Engineer: The target is a DUF4404 family protein from an unclassified Streptomyces.

Target sequence: MPTHELRTSLTTLREQAADPSLSPGERAHLADLVTRLEAAAAREDHSAEDHSAEGGLLEGLNQSLARFEINHPRIGATLNSIAHSLTSMGV

Starting nanobody sequence: QVQLVESGGGLVQAGGSLRLSCAASGNIYNIDSVGWYRQTPGSQRELVATIDGKNGGFAGNTNYVDSVKGRFTISGDNAKNTVYLQMSSLKPEDTAVYYCNLKQLVSRRGLILRYWGQGTQVTVSS

Modelled complex:
């Protein structure tokens, strides 16, 4: 179930974002991303959604994938799972 | 999903050669790039070489870090869904675990998935 997988991955990312090895900026960035993705996931009707807001969210996800892929591979893997779930839901 | 399996690592004397293979399987489409990275204990993975996707295959532009230019060559075999790293004139400082990375454009909104293999050890003895 892509929606269940997405919510599970977001829970994991929120836990990972509390990692003390992250800088305060990194923690704030990930926490903000998780909050925005959780809000988007709670809405079941994407047809009326602001494309600018959705595009900014996906761009933020791509930037986080690139940023964390090397330095924090567990966080990178969780971000990749989130991205995969979104693709499975048609985003 | 995409799975990557690296092979071809091993022990080789300085000045020797090895060819690494990265075999990709699964739902392969819209390849953005494939890269080789390497990692030593206590350090982060560093980029070695990339080959861009082109026309549904591993045939685009190549890029190398300065430390391997002229010694390493990245190439692809579309029929086998495999990317190679030909390593020549190997030095002890090339000793590392080598990882393959595939980036795939999976959304019409520009979302890029990143896949990693498990790595293959290359050890260059002096």
């Amino acid at each position: 179930m892509p929606t269940h997988e997405l919510r599970t991955s977001l829970t994991t990312l929120r836990e990972q974002a509390a990692d003390p090895s992250l800088s305060p900026g990194e923690r704030a960035h990930l926490a903000d991303l998780v909050t925005r993705l959780e809000a988007a996931a709670a809405r079941e009707d994407h047809s009326a959604e602001d494309h600018s807001a959705e595009g900014g969210l996906l761009e933020g996800l791509n930037q986080s994938l690139a940023r964390f892929e090397i330095n924090h591979p567990r966080i990178g893997a969780t971000l990749n799972s989130i991205a995969h779930s979104l693709t499975s839901m048609g985003v | 999903q995409v799975q990557l399996v690296e092979s071809g690592g091993g022990l080789v004397q300085a000045g020797g050669s090895l060819r690494l293979s990265c075999a990709a399987s699964g739902n392969i489409y819209n390849i953005d790039s494939v890269g080789w990275y390497r990692q030593t204990p206590g350090s982060q993975r560093e980029l070695v070489a990339t080959i861009d996707g082109k026309n549904g295959g591993f045939a685009g532009n190549t890029n190398y870090v300065d430390s391997v230019k002229g010694r390493f060559t990245i190439s692809g075999d579309n029929a086998k869904n495999t990317v190679y790293l030909q390593m020549s004139s190997l030095k002890p400082e090339d000793t590392a675990v080598y990882y393959c990375n595939l980036k795939q454009l999976v959304s019409r909104r520009g979302l890029i998935l990143r896949y990693w293999g498990q790595g293959t050890q290359v050890t260059v003895s002096s």

Analyst: All structures and binding effects here are computed, not measured.

Engineer: Would the R108H/L113F variant outcompete the starting nanobody for the target?

Analyst: No, it is predicted to lose. Binder position 108 makes no lasting contact either way. Binder L113 lies against target N80, A83 and H84, whereas phenylalanine trades N80 for T87. Binder V106 loses target T87, and binder Q44 gains target N71. The ring may suit this helix poorly, though the substitutions are not separated here.

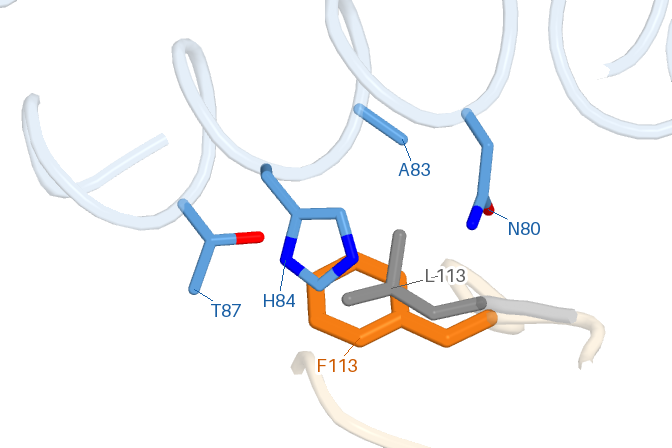
Binder L113F beside target N80, A83, H84 and T87, with the old side chain gray, the new one orange and target residues blue. Only one of the repeated predictions is pictured each time, with dashes for its possible hydrogen bonds; the description keeps to bonds found in a majority of the models.

Engineer: Tell me plainly whether R108F/R114Q helps or harms binding.

Analyst: It harms predicted binding greatly. Binder R114 rests on target L65, A66 and E69, forms a salt bridge with E69, and hydrogen-bonds through its backbone to N80. Glutamine cannot form that bridge, but the variant has no reliable placement, so the cause is uncertain.

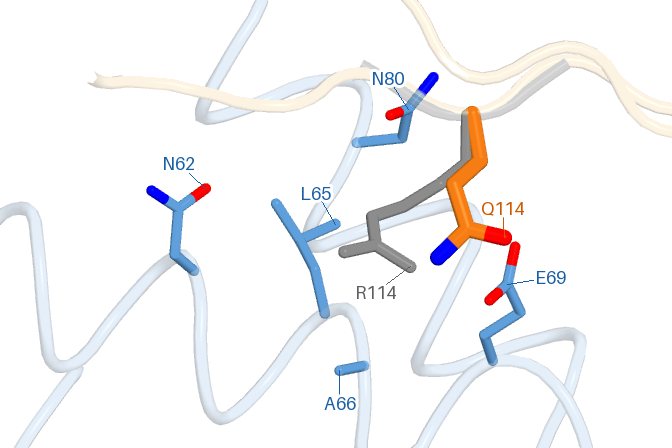
Binder R114Q, laid onto the earlier design's pose, near target L65, A66, E69 and N80.

Engineer: Does I112S/R114Q still hold onto the target as well as before?

Analyst: No, it is expected to hold far less well. Binder I112 originally makes a backbone hydrogen bond to target N62, and again no dependable pose emerges. The shared R114Q is a suspect, though neither trial isolates it.

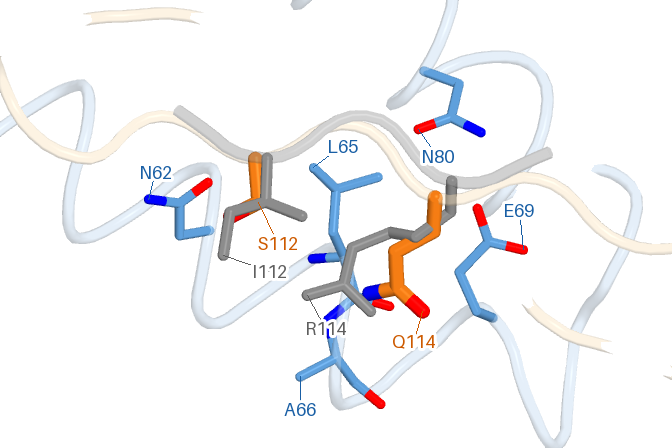
Binder I112S/R114Q with target N62, L65, A66, E69 and N80.

Engineer: Tag L111I/Y115D as better, worse or a tie.

Analyst: Better, by prediction, and it becomes the parent sequence. In the binder's CDR3 loop, Y115 has no stable partner, while aspartate hydrogen-bonds to target N80 and H84. A short carboxylate plausibly suits these donors. Binder L111 sits against target L61 and A83, whereas isoleucine only grazes L58, A83 and their neighbours. Binder Y29 also gains target T87, and binder R109 gains target V91. The new bonds are an appealing explanation, but neither substitution earns sole credit.

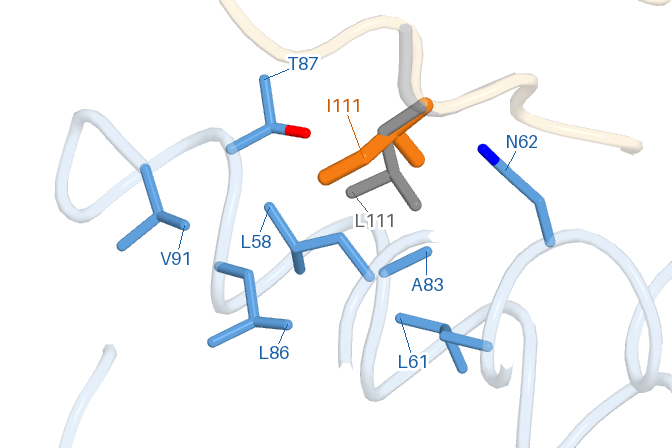
Binder L111I among target L58, L61, N62, A83, T87 and V91.

Engineer: What is your verdict on R114K: a help, a hindrance or neither?

Analyst: A large predicted hindrance. Lysine keeps the charge that binder R114 offers target E69, yet the complex cannot be placed with confidence. Positive charge alone appears insufficient here, so shape or hydrogen-bond geometry may matter.

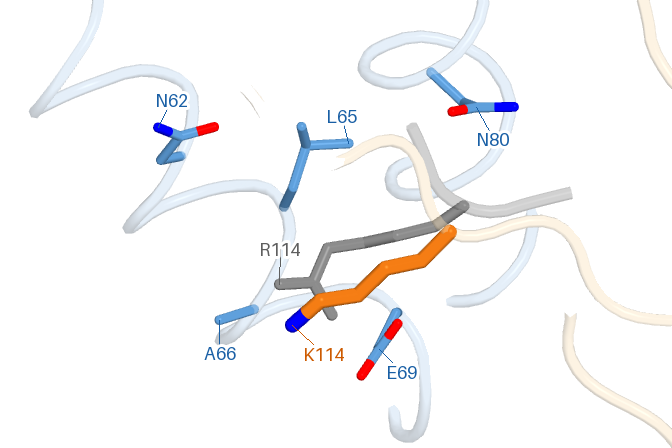
Binder R114K near target L65, A66, E69 and N80.

Engineer: Would R109V/R114F outcompete the parent sequence?

Analyst: No, it is expected to lose. At binder 109, valine keeps target L58 but gives up V91. Binder F114 lies against target L65, E69, G76 and N80, retaining the backbone bond without the salt bridge. Binder D115 loses its hydrogen bonds, and binder Y29 leaves target T87. The ring's packing may not repay those losses.

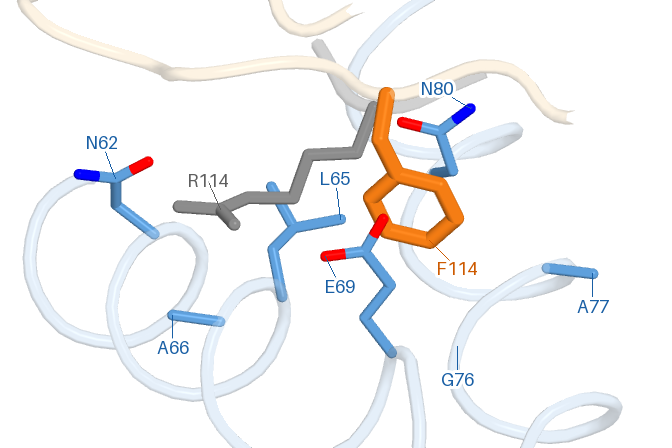
Binder R114F with target L65, E69, G76 and N80.

Engineer: Plainly, does I111M/R114L help or harm?

Analyst: It harms modelled binding severely. Leucine at binder 114 offers target E69 no polar partner, and methionine lengthens the side chain at binder 111. Without a trustworthy pose, contacts cannot show which matters.

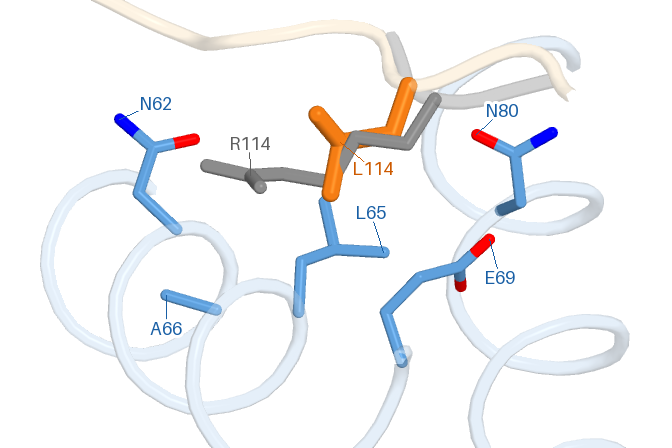
Binder R114L near target L65, A66, E69 and N80.

Engineer: Does S33T/L105A hold on as well as the parent sequence?

Analyst: Yes, and it is predicted to hold better, so both substitutions carry forward. Neither binder position, 33 in CDR1 or 105 in CDR3, touches the target consistently before or after. The contacts do not explain the gain, and an effect on loop shape is only a possibility.

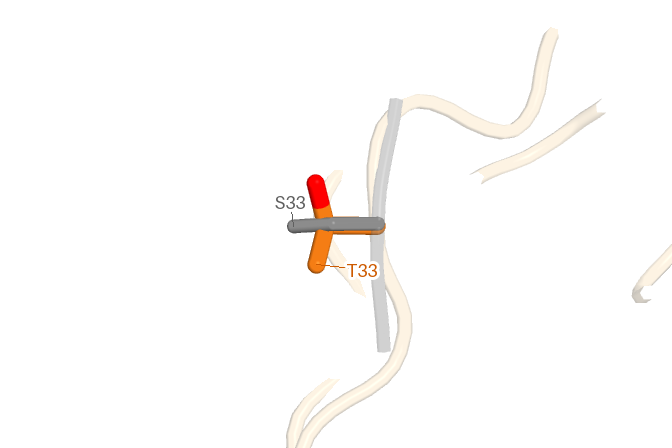
Binder S33T, with no target residue close enough to draw.

Engineer: Is R109K better, worse or a tie?

Analyst: A predicted tie, so arginine stays. Lysine keeps target L58 and adds V91, while binder I111 settles against target L58. Both long side chains have a hydrocarbon stem, which may be what this nonpolar patch uses.

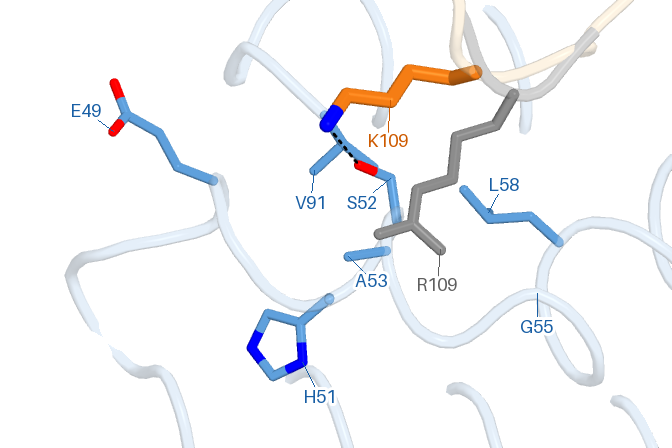
Binder R109K near target H51, G55, L58 and V91.

Engineer: Could you give me your verdict on K103S/R109T?

Analyst: A major hindrance to computed binding. Serine at binder 103 loses lysine's salt bridge to target E69, and binder N101 loses its hydrogen bond to the same glutamate. Threonine at binder 109 exchanges target L58 for V91. Extra packing by binder I111 and I112 does not compensate. Stripping partners from target E69 is a plausible cause, though threonine may contribute.

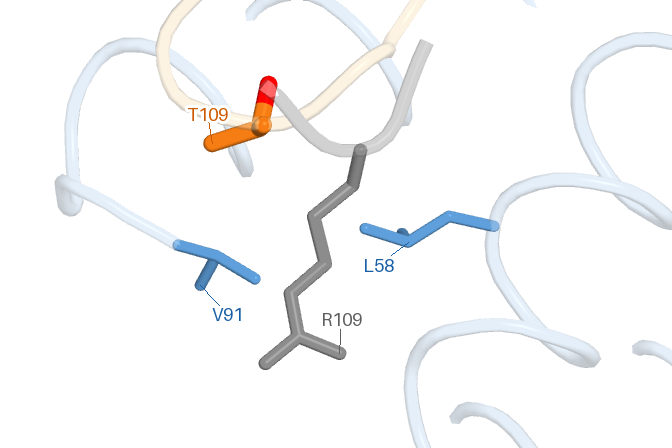
Binder R109T beside target L58 and V91, with the old binder laid onto the new pose.

Engineer: Would R109V/L113I beat the parent sequence to the target?

Analyst: No, the prediction has it losing. Binder 109 still touches target L58, and binder 113 still touches target A83 and H84, so the contacts leave this unexplained. Both replacements branch close to the backbone, which might constrain the loop.

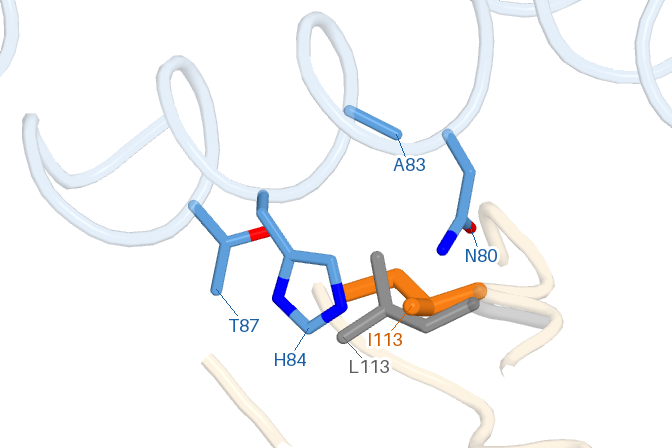
Binder L113I with target N80, A83, H84 and T87.

Engineer: Tell me whether I112R helps or harms.

Analyst: It harms predicted binding greatly. The backbone bond from binder 112 to target N62 disappears, and arginine finds no regular partner. The pose shifts, separating binder Y37 from target I70 and breaking the bonds of binder N101 and K103 to target E69. Even a residue that bonds through its backbone apparently can depend on its side chain.

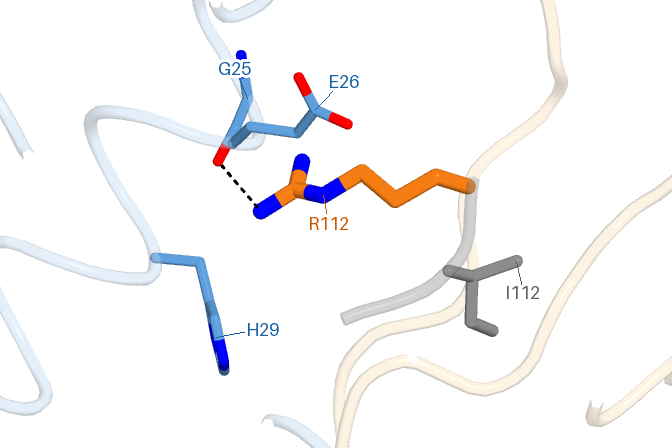
Binder I112R with target G25, E26 and H29, the old binder laid onto the new pose.

Engineer: Does R114S hold onto the target as well as before?

Analyst: Yes, and even better in the prediction, making it the new parent sequence. Serine replaces the salt bridge to target E69 with a hydrogen bond, keeping target L65 and the backbone bond to N80. Binder I111 now nestles against target L58 and A83, and binder I112 against target N62, although binder N101 loses its bond to target E69. So the bridge at binder 114 is dispensable. A small hydroxyl side chain may satisfy the glutamate while letting the loop sit closer, as the longer glutamine and lysine may not.

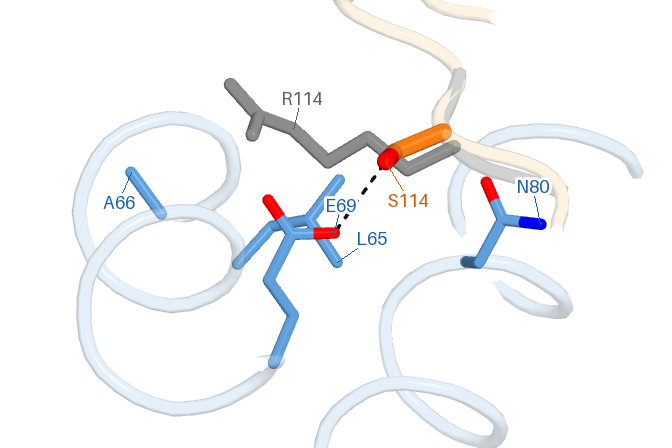
Binder R114S beside target L65, A66, E69 and N80.

Engineer: How would you tag I111N: better, worse or tie?

Analyst: Worse, as modelled. Binder I111 fills a nonpolar patch of target L58, A83, L86 and V91. Asparagine gives that up for a hydrogen bond to target T87, which seems a poor exchange for burying hydrophobic surface.

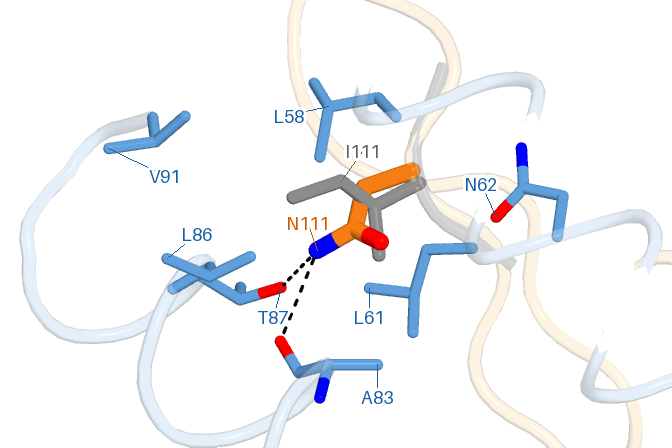
Binder I111N among target L58, A83, L86, T87 and V91.

Engineer: Is R109K/S114Y a help, a hindrance or neither?

Analyst: A large hindrance to expected binding. At binder 109, lysine leaves target L58 and V91 to hydrogen-bond with H51. Binder Y114 presses against target E69 without serine's hydrogen bond, and binder K103 loses its salt bridge there. R109K alone ties in an earlier parent, which points tentatively toward the bulky tyrosine.

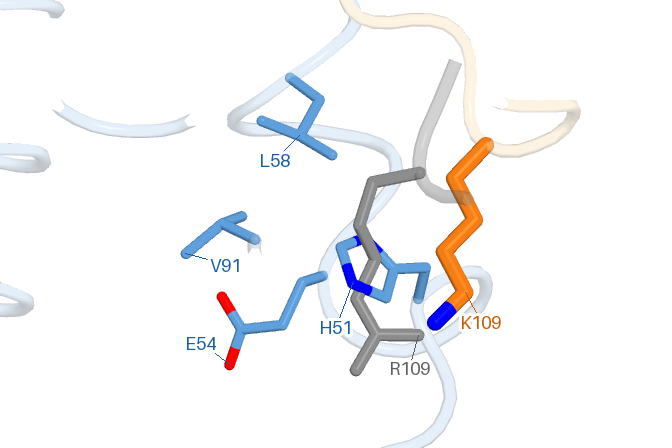
Binder R109K with target H51, E54, L58 and V91.

Engineer: Would I111V/D115S outcompete the parent sequence?

Analyst: No, it is predicted to lose by a wide margin. The smaller valine keeps target L58 and A83 but no longer reaches L86 or V91. Serine loses aspartate's bonds to target N80 and H84, though binder Q1 picks up a bond to that histidine. Both the reduced packing and the missing carboxylate could contribute.

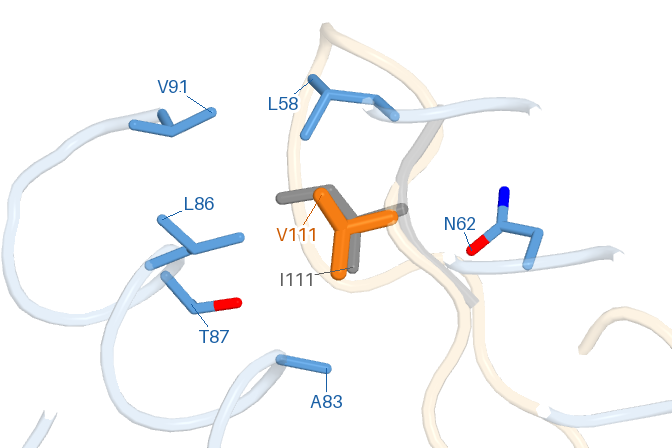
Binder I111V among target L58, A83, L86 and V91.

Engineer: Put plainly, does Y29F/D115R help or harm?

Analyst: It harms computed binding badly. Binder 29, in CDR1, loses its hydroxyl and its contact with target T87. Arginine at binder 115 merely brushes target H84, with the bonds to N80 and H84 gone. A long, positive donor is probably a poor replacement for a short acceptor, though the two substitutions' effects are entangled.

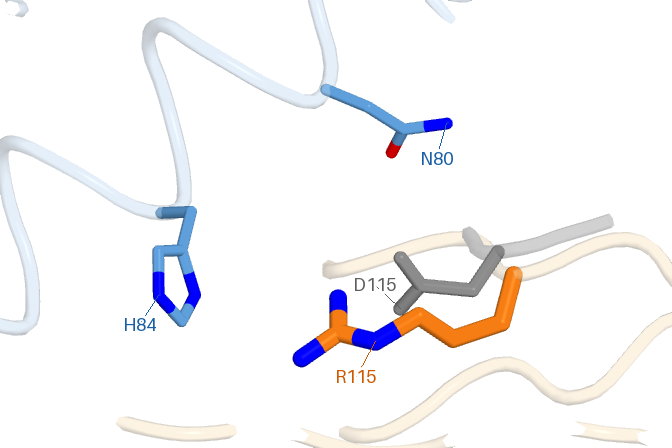
Binder D115R beside target N80 and H84.

Engineer: Does L113F alone hold on as well as the parent sequence?

Analyst: No, it is predicted to hold less well. Phenylalanine keeps target A83 and H84 and adds T87, but binder Y29 and V106 lose that threonine, and binder D115 stops packing against target H84. As in the first trial, the ring seems to gain its contact at its neighbours' expense.

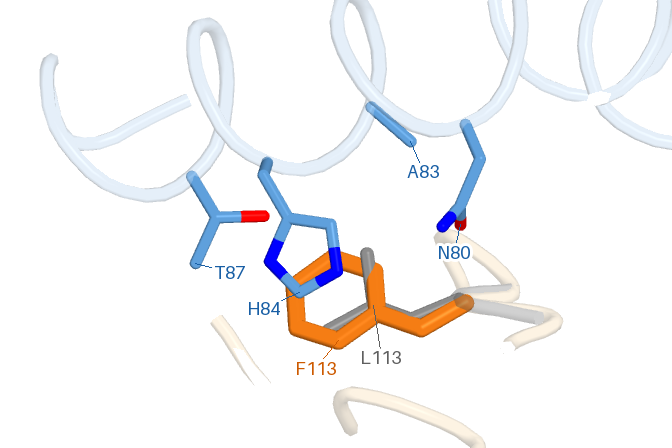
Binder L113F with target N80, A83, H84 and T87.

Engineer: Which design comes out best overall?

Analyst: The one carrying S33T/L105A/L111I/R114S/Y115D. It is predicted to bind far better than the start, with a confidently modelled interface.

Final sequence: QVQLVESGGGLVQAGGSLRLSCAASGNIYNIDTVGWYRQTPGSQRELVATIDGKNGGFAGNTNYVDSVKGRFTISGDNAKNTVYLQMSSLKPEDTAVYYCNLKQAVSRRGIILSDWGQGTQVTVSS

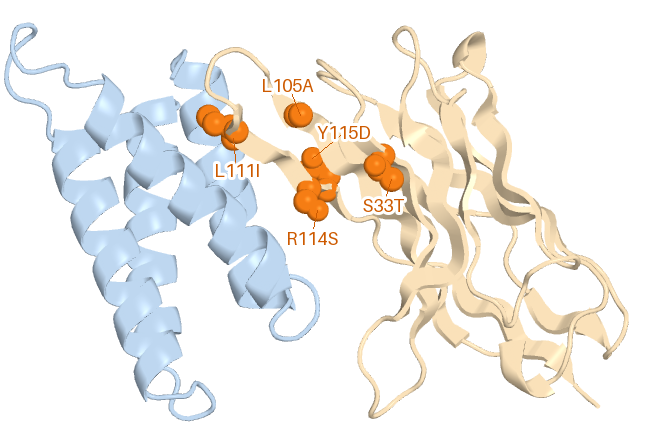
The whole final complex, with the target pale blue, the binder pale orange and side chains that differ from the start as orange spheres.

Engineer: What does this target want from a binder?

Analyst: The predictions favor a CDR3 lying along its helices, with backbone bonds from binder G110 and I112 to target N62, and from binder S114 to target N80. Nonpolar contact comes from binder I111 on target L58, A83, L86 and V91, binder L113 on target A83 and H84, and a long arginine or lysine at binder 109. The binder's framework residues Y37, Q44 and W116 cover target I70.

They also favor polar partners for target E69, namely binder K103, W116 and a small serine at 114, plus aspartate at binder 115 for target N80 and H84. Binder T33 and A105 help as a pair, without an evident contact.

On the binder, the predictions argue against asparagine at 111, arginine at 112, phenylalanine at 113 and lysine at 114. Less certainly, because the evidence comes from paired substitutions, they also disfavor glutamine, leucine or aromatic rings at 114, short branched residues at 109, and replacing K103 or D115.